# Side-chain replacements in a minibinder for the UPF0102 protein B5M48_01340

The target, the bacterial UPF0102 protein B5M48_01340: MGFKRGEMLSKIEFGKLGEELAVAFLKREGCRIIEQNYKCLFGEIDIIARFKKTLIFAEVKTRHPSHLGLPQEAVDKRKQEQIAKTALHYLATHQLLKKPARFDVLSILVNPDGSKEVEWLKDAFPLPERYSY

The starting design, a 93-residue minibinder: EEEELKLLLKLMKEILDKDDIEAILEIFKETGKFKKGDDDDDEIGKKDLLKAAKEFLKEKGIKTVEAMGPHDVIEFLVYLERLYKEAQEKEKQ

The predicted pose of the binder on its target:
């Protein structure tokens, strides 16, 4: 019916908050946001941004407070392949295949007290070799 | 022509998984550009795919399928998506 005070965010609302925090963080760090939630037949990319001449394809991962103290989860190889194909699709569509690009991860922790922590994992994984010349 | 088709499919499989390739072949069943009819045969879709690739290569100035690199394959996929969108626009008219 309605929301109760103190009710936890749904998975969708939590993910949206994480993306909004990641965008704000990247802007403060000097990035220009080009696009959010880019989709094609291969998959999706959460944030496409530019820092100087480099295009950044960023995956946003929102950490649950119960996972505090655990090693940060790496993007698995299958997801890396999906992101890489999606990024190449974007670059081909915009004729940017020759431009420098990299894959980053933004790790967002929203604590129960409302505090927020952002970790920027620059160059988190390379372009898989099979997509290189 | 059969050898060229085999090579094209091999190049696409280096970049794409089986589901991606099946989705692309479905595009040719849905477009009016290359072949008309209700034919669901995968072999026919593959011939239309090769025809589209040759048209793409001509536009790009690439002589043969053998000369395509990984990025040419991705550009070819973008080309196919454009053809699909154009076909959908025609159906709305």
């Amino acid at each position: 019916m309605g929301f109760k005070r103190g009710e936890m965010l749904s998975k969708i609302e939590f993910g949206k908050l994480g993306e909004e925090l990641a965008v704000a963080f990247l802007k403060r760090e000097g990035c220009r946001i080009i696009e959010q939630n880019y989709k094609c037949l291969f998959g999706e990319i959460d944030i496409i941004a530019r820092f100087k001449k480099t295009l950044i394809f960023a995956e946003v991962k929102t950490r649950h407070p119960s996972h505090l103290g655990l090693p940060q989860e790496a993007v698995d190889k299958r997801k890396q392949e999906q992101i890489a194909k999606t990024a190449l699709h974007y670059l081909a569509t915009h004729q940017l295949l020759k431009k420098p690009a990299r894959f980053d991860v933004l790790s967002i922790l929203v604590n129960p007290d409302g505090s927020k922590e952002v970790e920027w994992l620059k160059d988190a994984f390379p372009l898989p070799e099979r997509y290189s010349y | 022509e059969e050898e060229e088709l085999k090579l094209l499919l091999k190049l696409m499989k280096e970049i794409l998984d089986k589901d991606d390739i099946e989705a692309i072949l479905e595009i040719f069943k849905e477009t009016g550009k290359f072949k008309k009819g209700d034919d669901d045969d995968d072999e026919i879709g593959k011939k239309d795919l090769l025809k589209a690739a040759k048209e793409f290569l001509k536009e790009k100035g690439i002589k043969t399928v053998e000369a395509m690199g990984p990025h040419d394959v991705i550009e070819f996929l973008v080309y196919l998506e454009r053809l699909y969108k154009e076909a959908q626009e025609k159906e709305k008219q």

The site comprised a helical stretch of the target, from Lys85 to Thr93, and loops carrying Leu41, Phe42, Leu97, Arg130 and Tyr131. The binder faced it with helix 4, the end of helix 1, the following loop and part of helix 2. All structures and outcomes here were computed, and none was verified by measurement.

Each candidate was built on the best design so far, called the working design. Replaced residues always belong to the binder.

## I15Y + H71M + E75W

Ile15, in helix 1, rested against target Tyr131. In helix 4, His71 touched target Leu97 and Tyr133 and hydrogen-bonded to the Tyr131 backbone, while Glu75 lay against Leu97.

Predicted binding after these replacements was much weaker. No reliable complex emerged. The two large aromatic side chains may have crowded the interface.

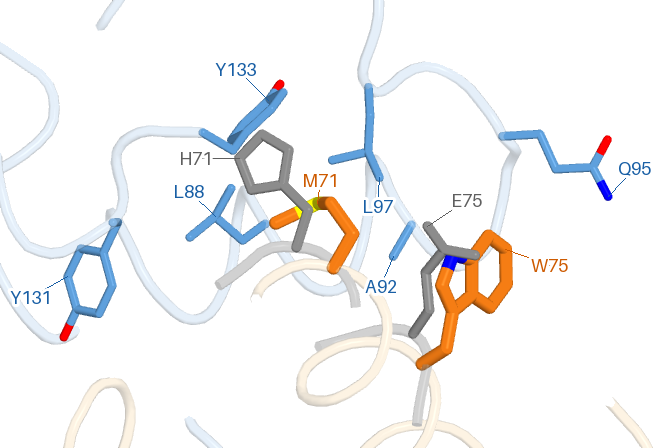
H71M and E75W near target Leu97, Tyr131 and Tyr133, with old side chains gray, new ones orange and target residues blue. The close-ups each come from a single predicted structure, whose polar contacts are dashed; the text counts only contacts that most of the models share.

## H71I + D72Y + E81Y

All three positions lay in helix 4. His71 met target Leu97, Tyr131 and Tyr133, Asp72 grazed Tyr133, and Glu81 both leaned on and hydrogen-bonded to target His89.

Binding-wise, the variant was predicted to be severely impaired. Its placement was uncertain. Losing the carboxylate beside His89 was one possible cause, and the added bulk another.

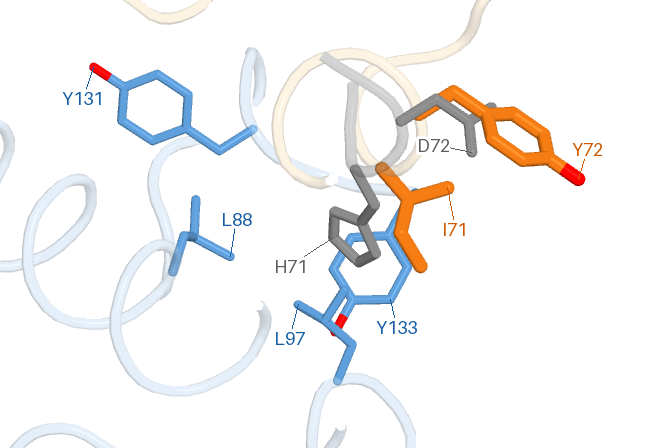
H71I and D72Y near target Leu88, Leu97, Tyr131 and Tyr133.

## L11K + H71I

Leu11, in helix 1, had no persistent target contact. His71 still lay by target Leu97, Tyr131 and Tyr133.

Against the working design, this pair was predicted to bind far more strongly, and it was carried forward. Lys11 stayed off the target, while Ile71 nestled against target Leu88 and Leu97. Binder Ile15 gained target Phe42 and a backbone hydrogen bond to Lys85, and binder Leu16 reached target Leu41. Binder Asp20 lost Phe42 and its Lys85 salt bridge, and binder Pro70 left Tyr133.

A branched hydrocarbon plausibly suited the two leucines better than polar histidine, although L11K may have contributed. The previous candidate also carried H71I, which cast suspicion on its two tyrosines.

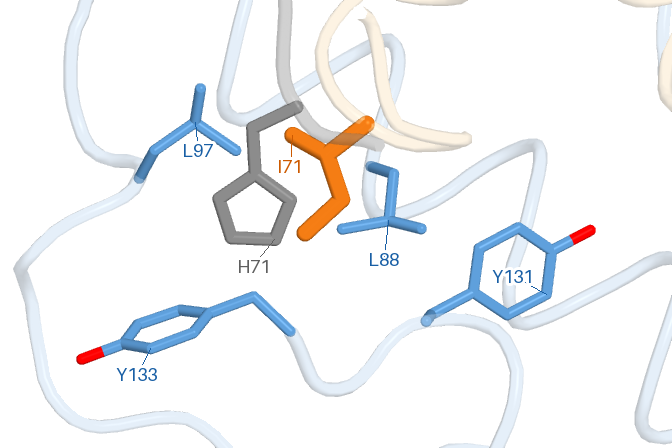
H71I among target Leu88, Leu97, Tyr131 and Tyr133.

## E14A + P70A + E81K

Glu14, in helix 1, made a backbone hydrogen bond with target Arg130. Pro70, opening helix 4, now rested on target Tyr131, and Glu81 held target His89.

Placed in the working design, these replacements shifted modelled binding very unfavorably. No dependable binding arrangement was found. Alanine can keep a backbone bond, so the lost proline ring or the charge reversal beside His89 seemed likelier causes.

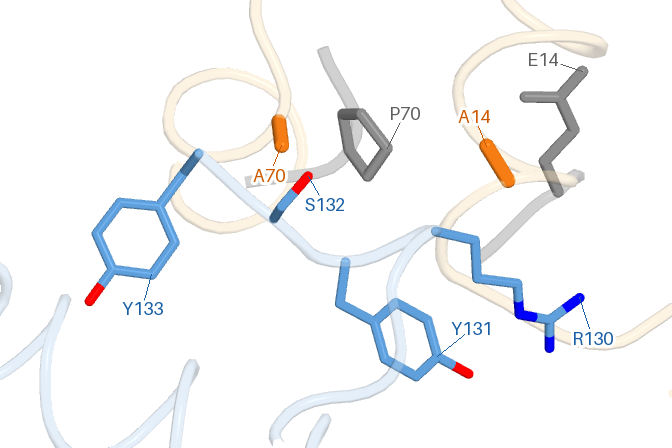
P70A and E14A beside target Arg130, Tyr131 and Tyr133.

## I71E + I74H + V78F

Along helix 4, Ile71 touched target Leu88 and Leu97, Ile74 touched Phe42, Leu88 and His89, and Val78 touched His89, Ala92 and Thr93.

When the three were introduced, predicted binding was greatly weakened. The binder found no convincing position. Charge, polarity and bulk had arrived together on a largely nonpolar face, and any of them could have disrupted it.

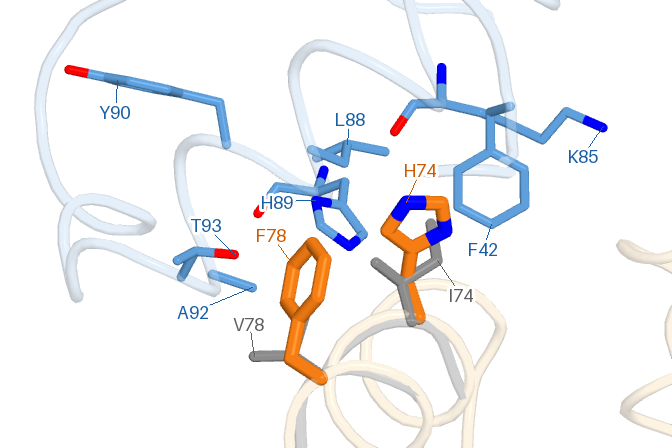
I74H and V78F, laid onto the earlier design's pose, near target Phe42, Leu88, His89 and Ala92.

## G69T + I71V + E75R

Gly69, in the loop before helix 4, made no lasting target contact. Ile71 sat against target Leu88 and Leu97, and Glu75 against Leu97.

Computed binding after these replacements was stronger, and this became the working design. Val71 kept both leucines and added target Tyr131, Arg75 stayed on Leu97, and binder Ile74 gained target Lys85. Thr69 remained off the target. The smaller valine perhaps let the helix seat more snugly, but no replacement was isolated.

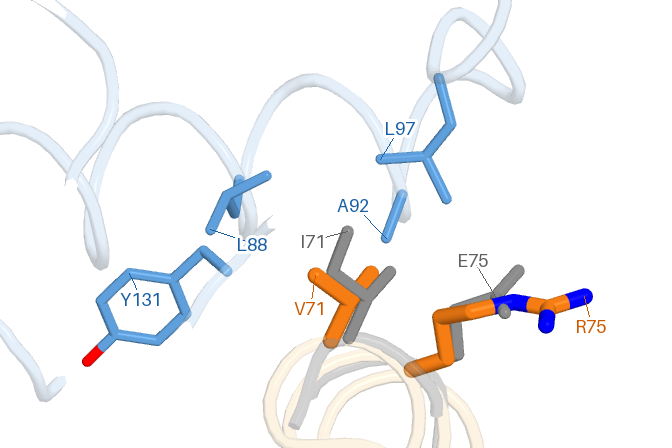
I71V and E75R near target Leu88, Ala92, Leu97 and Tyr131.

## E14R + P70G

Glu14 supplied the backbone bond to target Arg130, and Pro70 lay against target Tyr131.

In modelled binding, this variant was badly impaired. Arg14 only brushed Arg130, and Gly70 scarcely met Arg130, Tyr131 or Tyr133. Binder Ile15, Leu16 and Val71 lost target Phe42, Leu41 and Leu88, respectively. Repulsion between arginines, or flexible glycine replacing a rigid ring, could have loosened the wider interface.

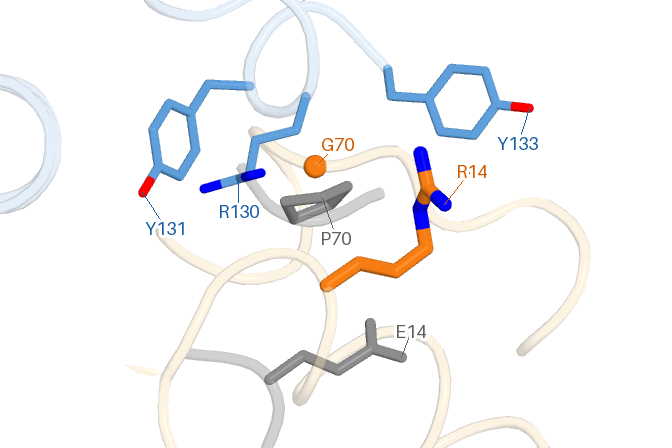
P70G and E14R beside target Arg130, Tyr131 and Tyr133.

## L16V + E81H

Leu16, in the loop after helix 1, covered target Leu41 and Phe42. Glu81 was hydrogen-bonded to target His89.

Compared with the working design, this candidate was predicted to bind more weakly. Val16 retained both partners, whereas His81 had no consistent target contact. The lost His89 interaction was therefore the likelier cause.

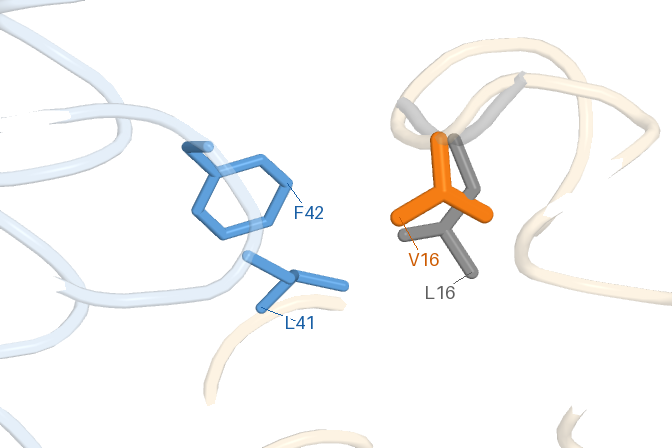
L16V beside target Leu41 and Phe42.

## I15V + P70G

Ile15 touched target Phe42 and Tyr131 and made a backbone bond with Lys85. Pro70 also touched Tyr131.

In the working design, these replacements moved predicted binding sharply downward. Val15 kept only Tyr131, now with a backbone bond, and Gly70 just skimmed target Arg130 and Ser132. Binder Asp20 regained Phe42 and the Lys85 salt bridge, but binder Leu16 lost target Leu41, and binder Ile74 lost target Lys85 and His89. Smaller side chains apparently let the binder slip, and the salt bridge did not compensate.

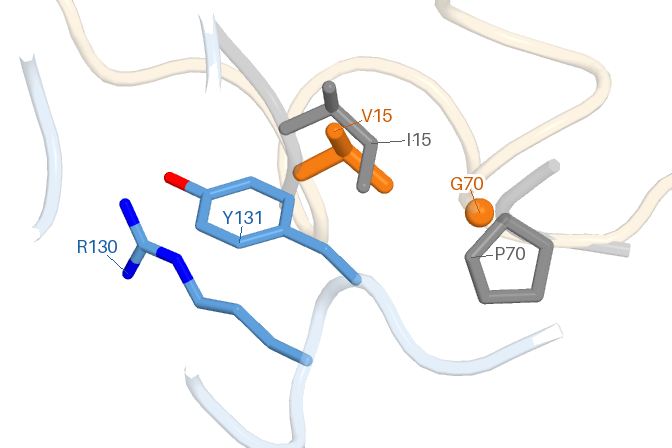
I15V and P70G near target Arg130 and Tyr131, with the old binder laid onto the new pose.

## L16F + V71D + E81R

Leu16 contacted target Leu41 and Phe42, Val71 contacted Leu88, Leu97 and Tyr131, and Glu81 contacted His89.

Once these replacements were introduced, computed binding was drastically weakened. No trustworthy complex resulted. Burying aspartate among leucines costs it its hydration, a plausible penalty alongside the loss of Glu81.

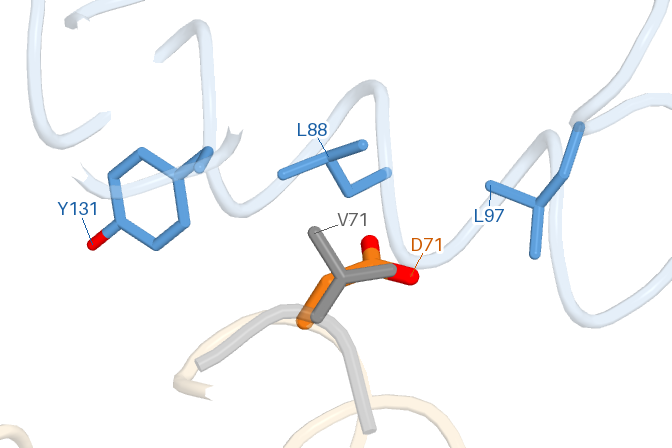
V71D, laid onto the earlier design's pose, among target Leu88, Leu97 and Tyr131.

## L77D + E81R

Leu77, in helix 4, leaned on target Phe42, one turn from Glu81 and its bond to target His89.

Binding after this pair was expected to be much weaker. The model could not place the binder with confidence. Short, charged aspartate offers little to a phenyl ring, and arginine cannot accept a hydrogen bond as glutamate does, so either could have mattered.

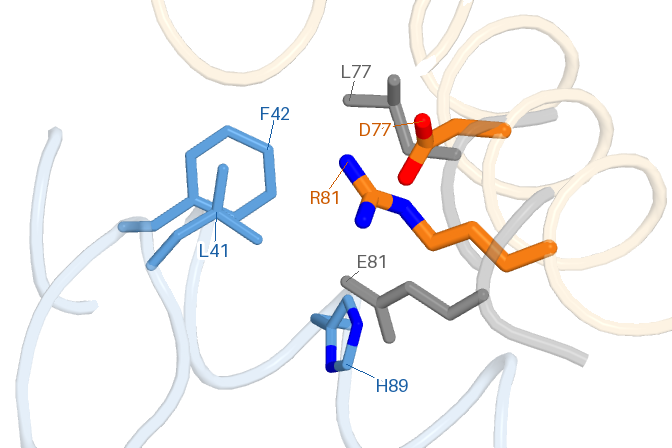
E81R and L77D near target Leu41, Phe42 and His89.

## I15V + K36G + V71I

Ile15 met target Phe42, Lys85 and Tyr131, and Val71 met Leu88, Leu97 and Tyr131. Lys36, in a loop, had no stable target contact.

As for binding, the variant was predicted to be impaired. Val15 kept Phe42 and the Lys85 backbone bond but lost Tyr131. Ile71 touched target Tyr131 and Tyr133 and neither leucine, while Gly36 stayed clear. Binder Leu16 lost target Leu41, and binder Ile74 lost Lys85. Isoleucine at 71 had reached both leucines earlier, so its fit probably depended on the surrounding residues.

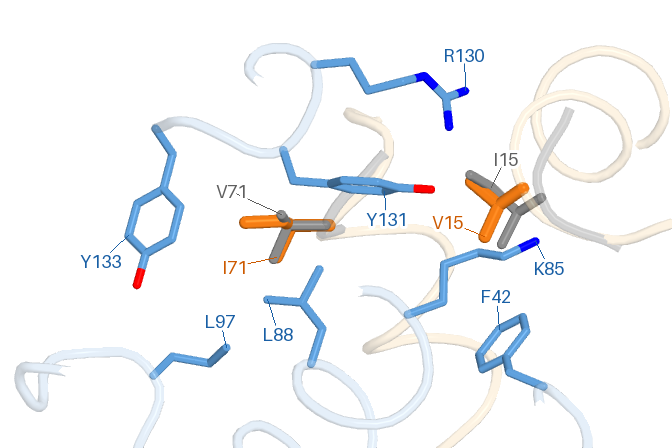
I15V and V71I near target Phe42, Leu88, Leu97, Tyr131 and Tyr133.

## R75E + L77R

In helix 4, Arg75 lay against target Leu97, and Leu77 against target Phe42.

Set beside the working design, this candidate was roughly equivalent in predicted binding, and it was not adopted. Glu75 kept Leu97. Arg77 touched target Leu41 instead of Phe42, while binder Leu16 lost Leu41. Long charged side chains can pack through their methylene groups, which may explain the tolerance, although opposing effects could have cancelled.

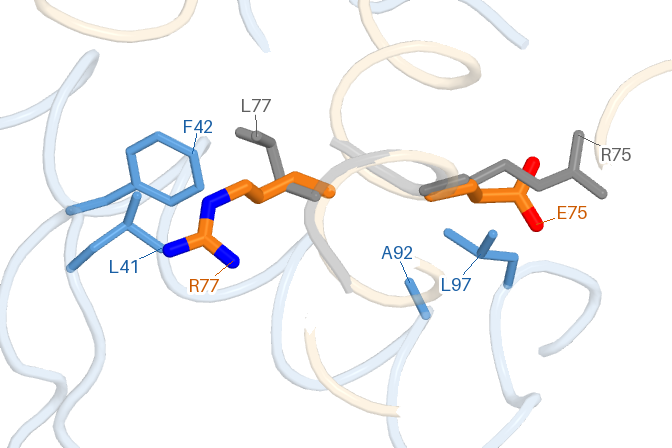
R75E and L77R near target Leu41, Phe42, Ala92 and Leu97.

## V78G + E81L

Val78 sat against target His89, Ala92 and Thr93, and Glu81 also engaged His89.

Added to the working design, these replacements shifted expected binding heavily for the worse. The complex was poorly defined. Glycine removes packing and destabilizes helices, and leucine's side chain cannot hydrogen-bond, so His89 probably lost support from both positions.

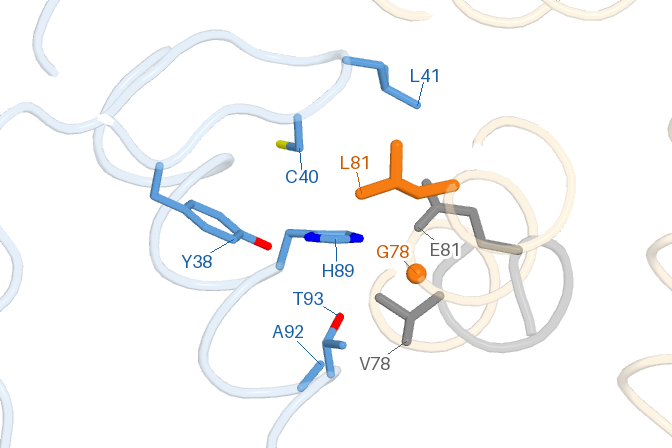
E81L and V78G near target Leu41, His89, Ala92 and Thr93.

## I74A + E81D

Ile74 occupied the center of the interface, touching target Phe42, Lys85, Leu88, His89 and Tyr131. Glu81 bonded to His89.

With these replacements introduced, modelled binding was greatly weakened. No credible arrangement remained. Alanine probably left a central cavity, and aspartate, although still acidic, may have been too short to reach His89.

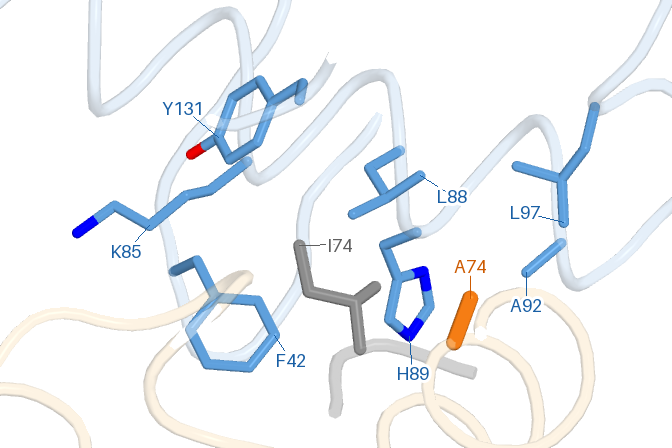
I74A among target Phe42, Lys85, Leu88, His89 and Tyr131.

## F28E + V71R + E81D

Phe28, in helix 2, had no regular target contact. Val71 met target Leu88, Leu97 and Tyr131, and Glu81 met His89.

Predicted binding after these replacements was far weaker. The binder's position was again unresolved. Arginine may have been too large and polar for valine's niche, though shortening Glu81 or disturbing the binder's fold through F28E could also have contributed.

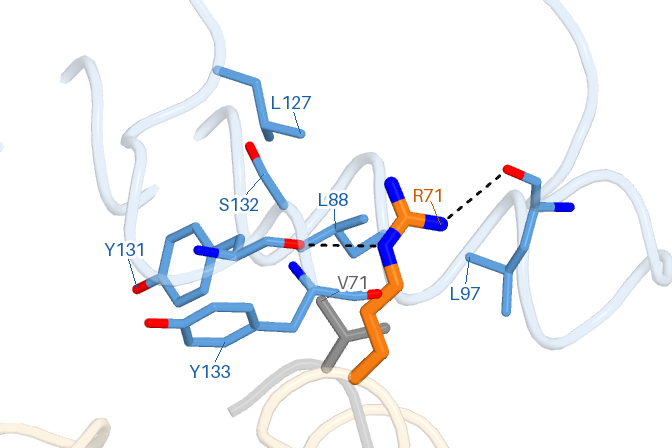
V71R near target Leu88, Leu97, Tyr131 and Tyr133.

## The resulting design

The best design came from G69T + I71V + E75R and differed from the start by L11K + G69T + H71V + E75R. It was predicted to bind far better than the start, with a confidently modelled interface.

Its sequence: EEEELKLLLKKMKEILDKDDIEAILEIFKETGKFKKGDDDDDEIGKKDLLKAAKEFLKEKGIKTVEAMTPVDVIRFLVYLERLYKEAQEKEKQ

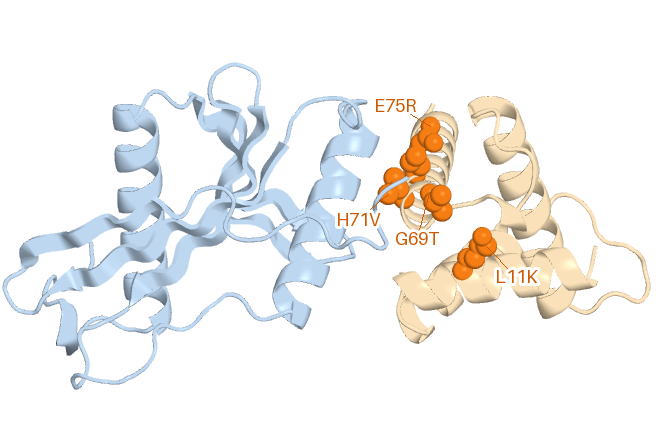
The whole final complex, with the target pale blue, the binder pale orange and side chains that differ from the start as orange spheres.

## What this target wants from a binder

The predictions favored compact, branched hydrocarbons along binder helix 4: valine or, depending on context, isoleucine at 71 against target Leu88 and Leu97, Ile74 at the center, and Val78 against target His89, Ala92 and Thr93. Binder Ile15 and Leu16 covered target Phe42 and Leu41, while Pro70 and the Glu14 backbone bond held the target's Arg130–Tyr131 loop.

They also favored keeping binder Glu81 beside target His89. Every candidate that replaced it fared worse, although each carried other replacements, so these preferences remained inferences. Position 75 accepted long side chains of either charge, and 77 accepted arginine in one pairing.

The changes to avoid, by the same predictions, were charge at 71, shrinking 15, 70, 74 or 78, and adding bulky rings to the contact face.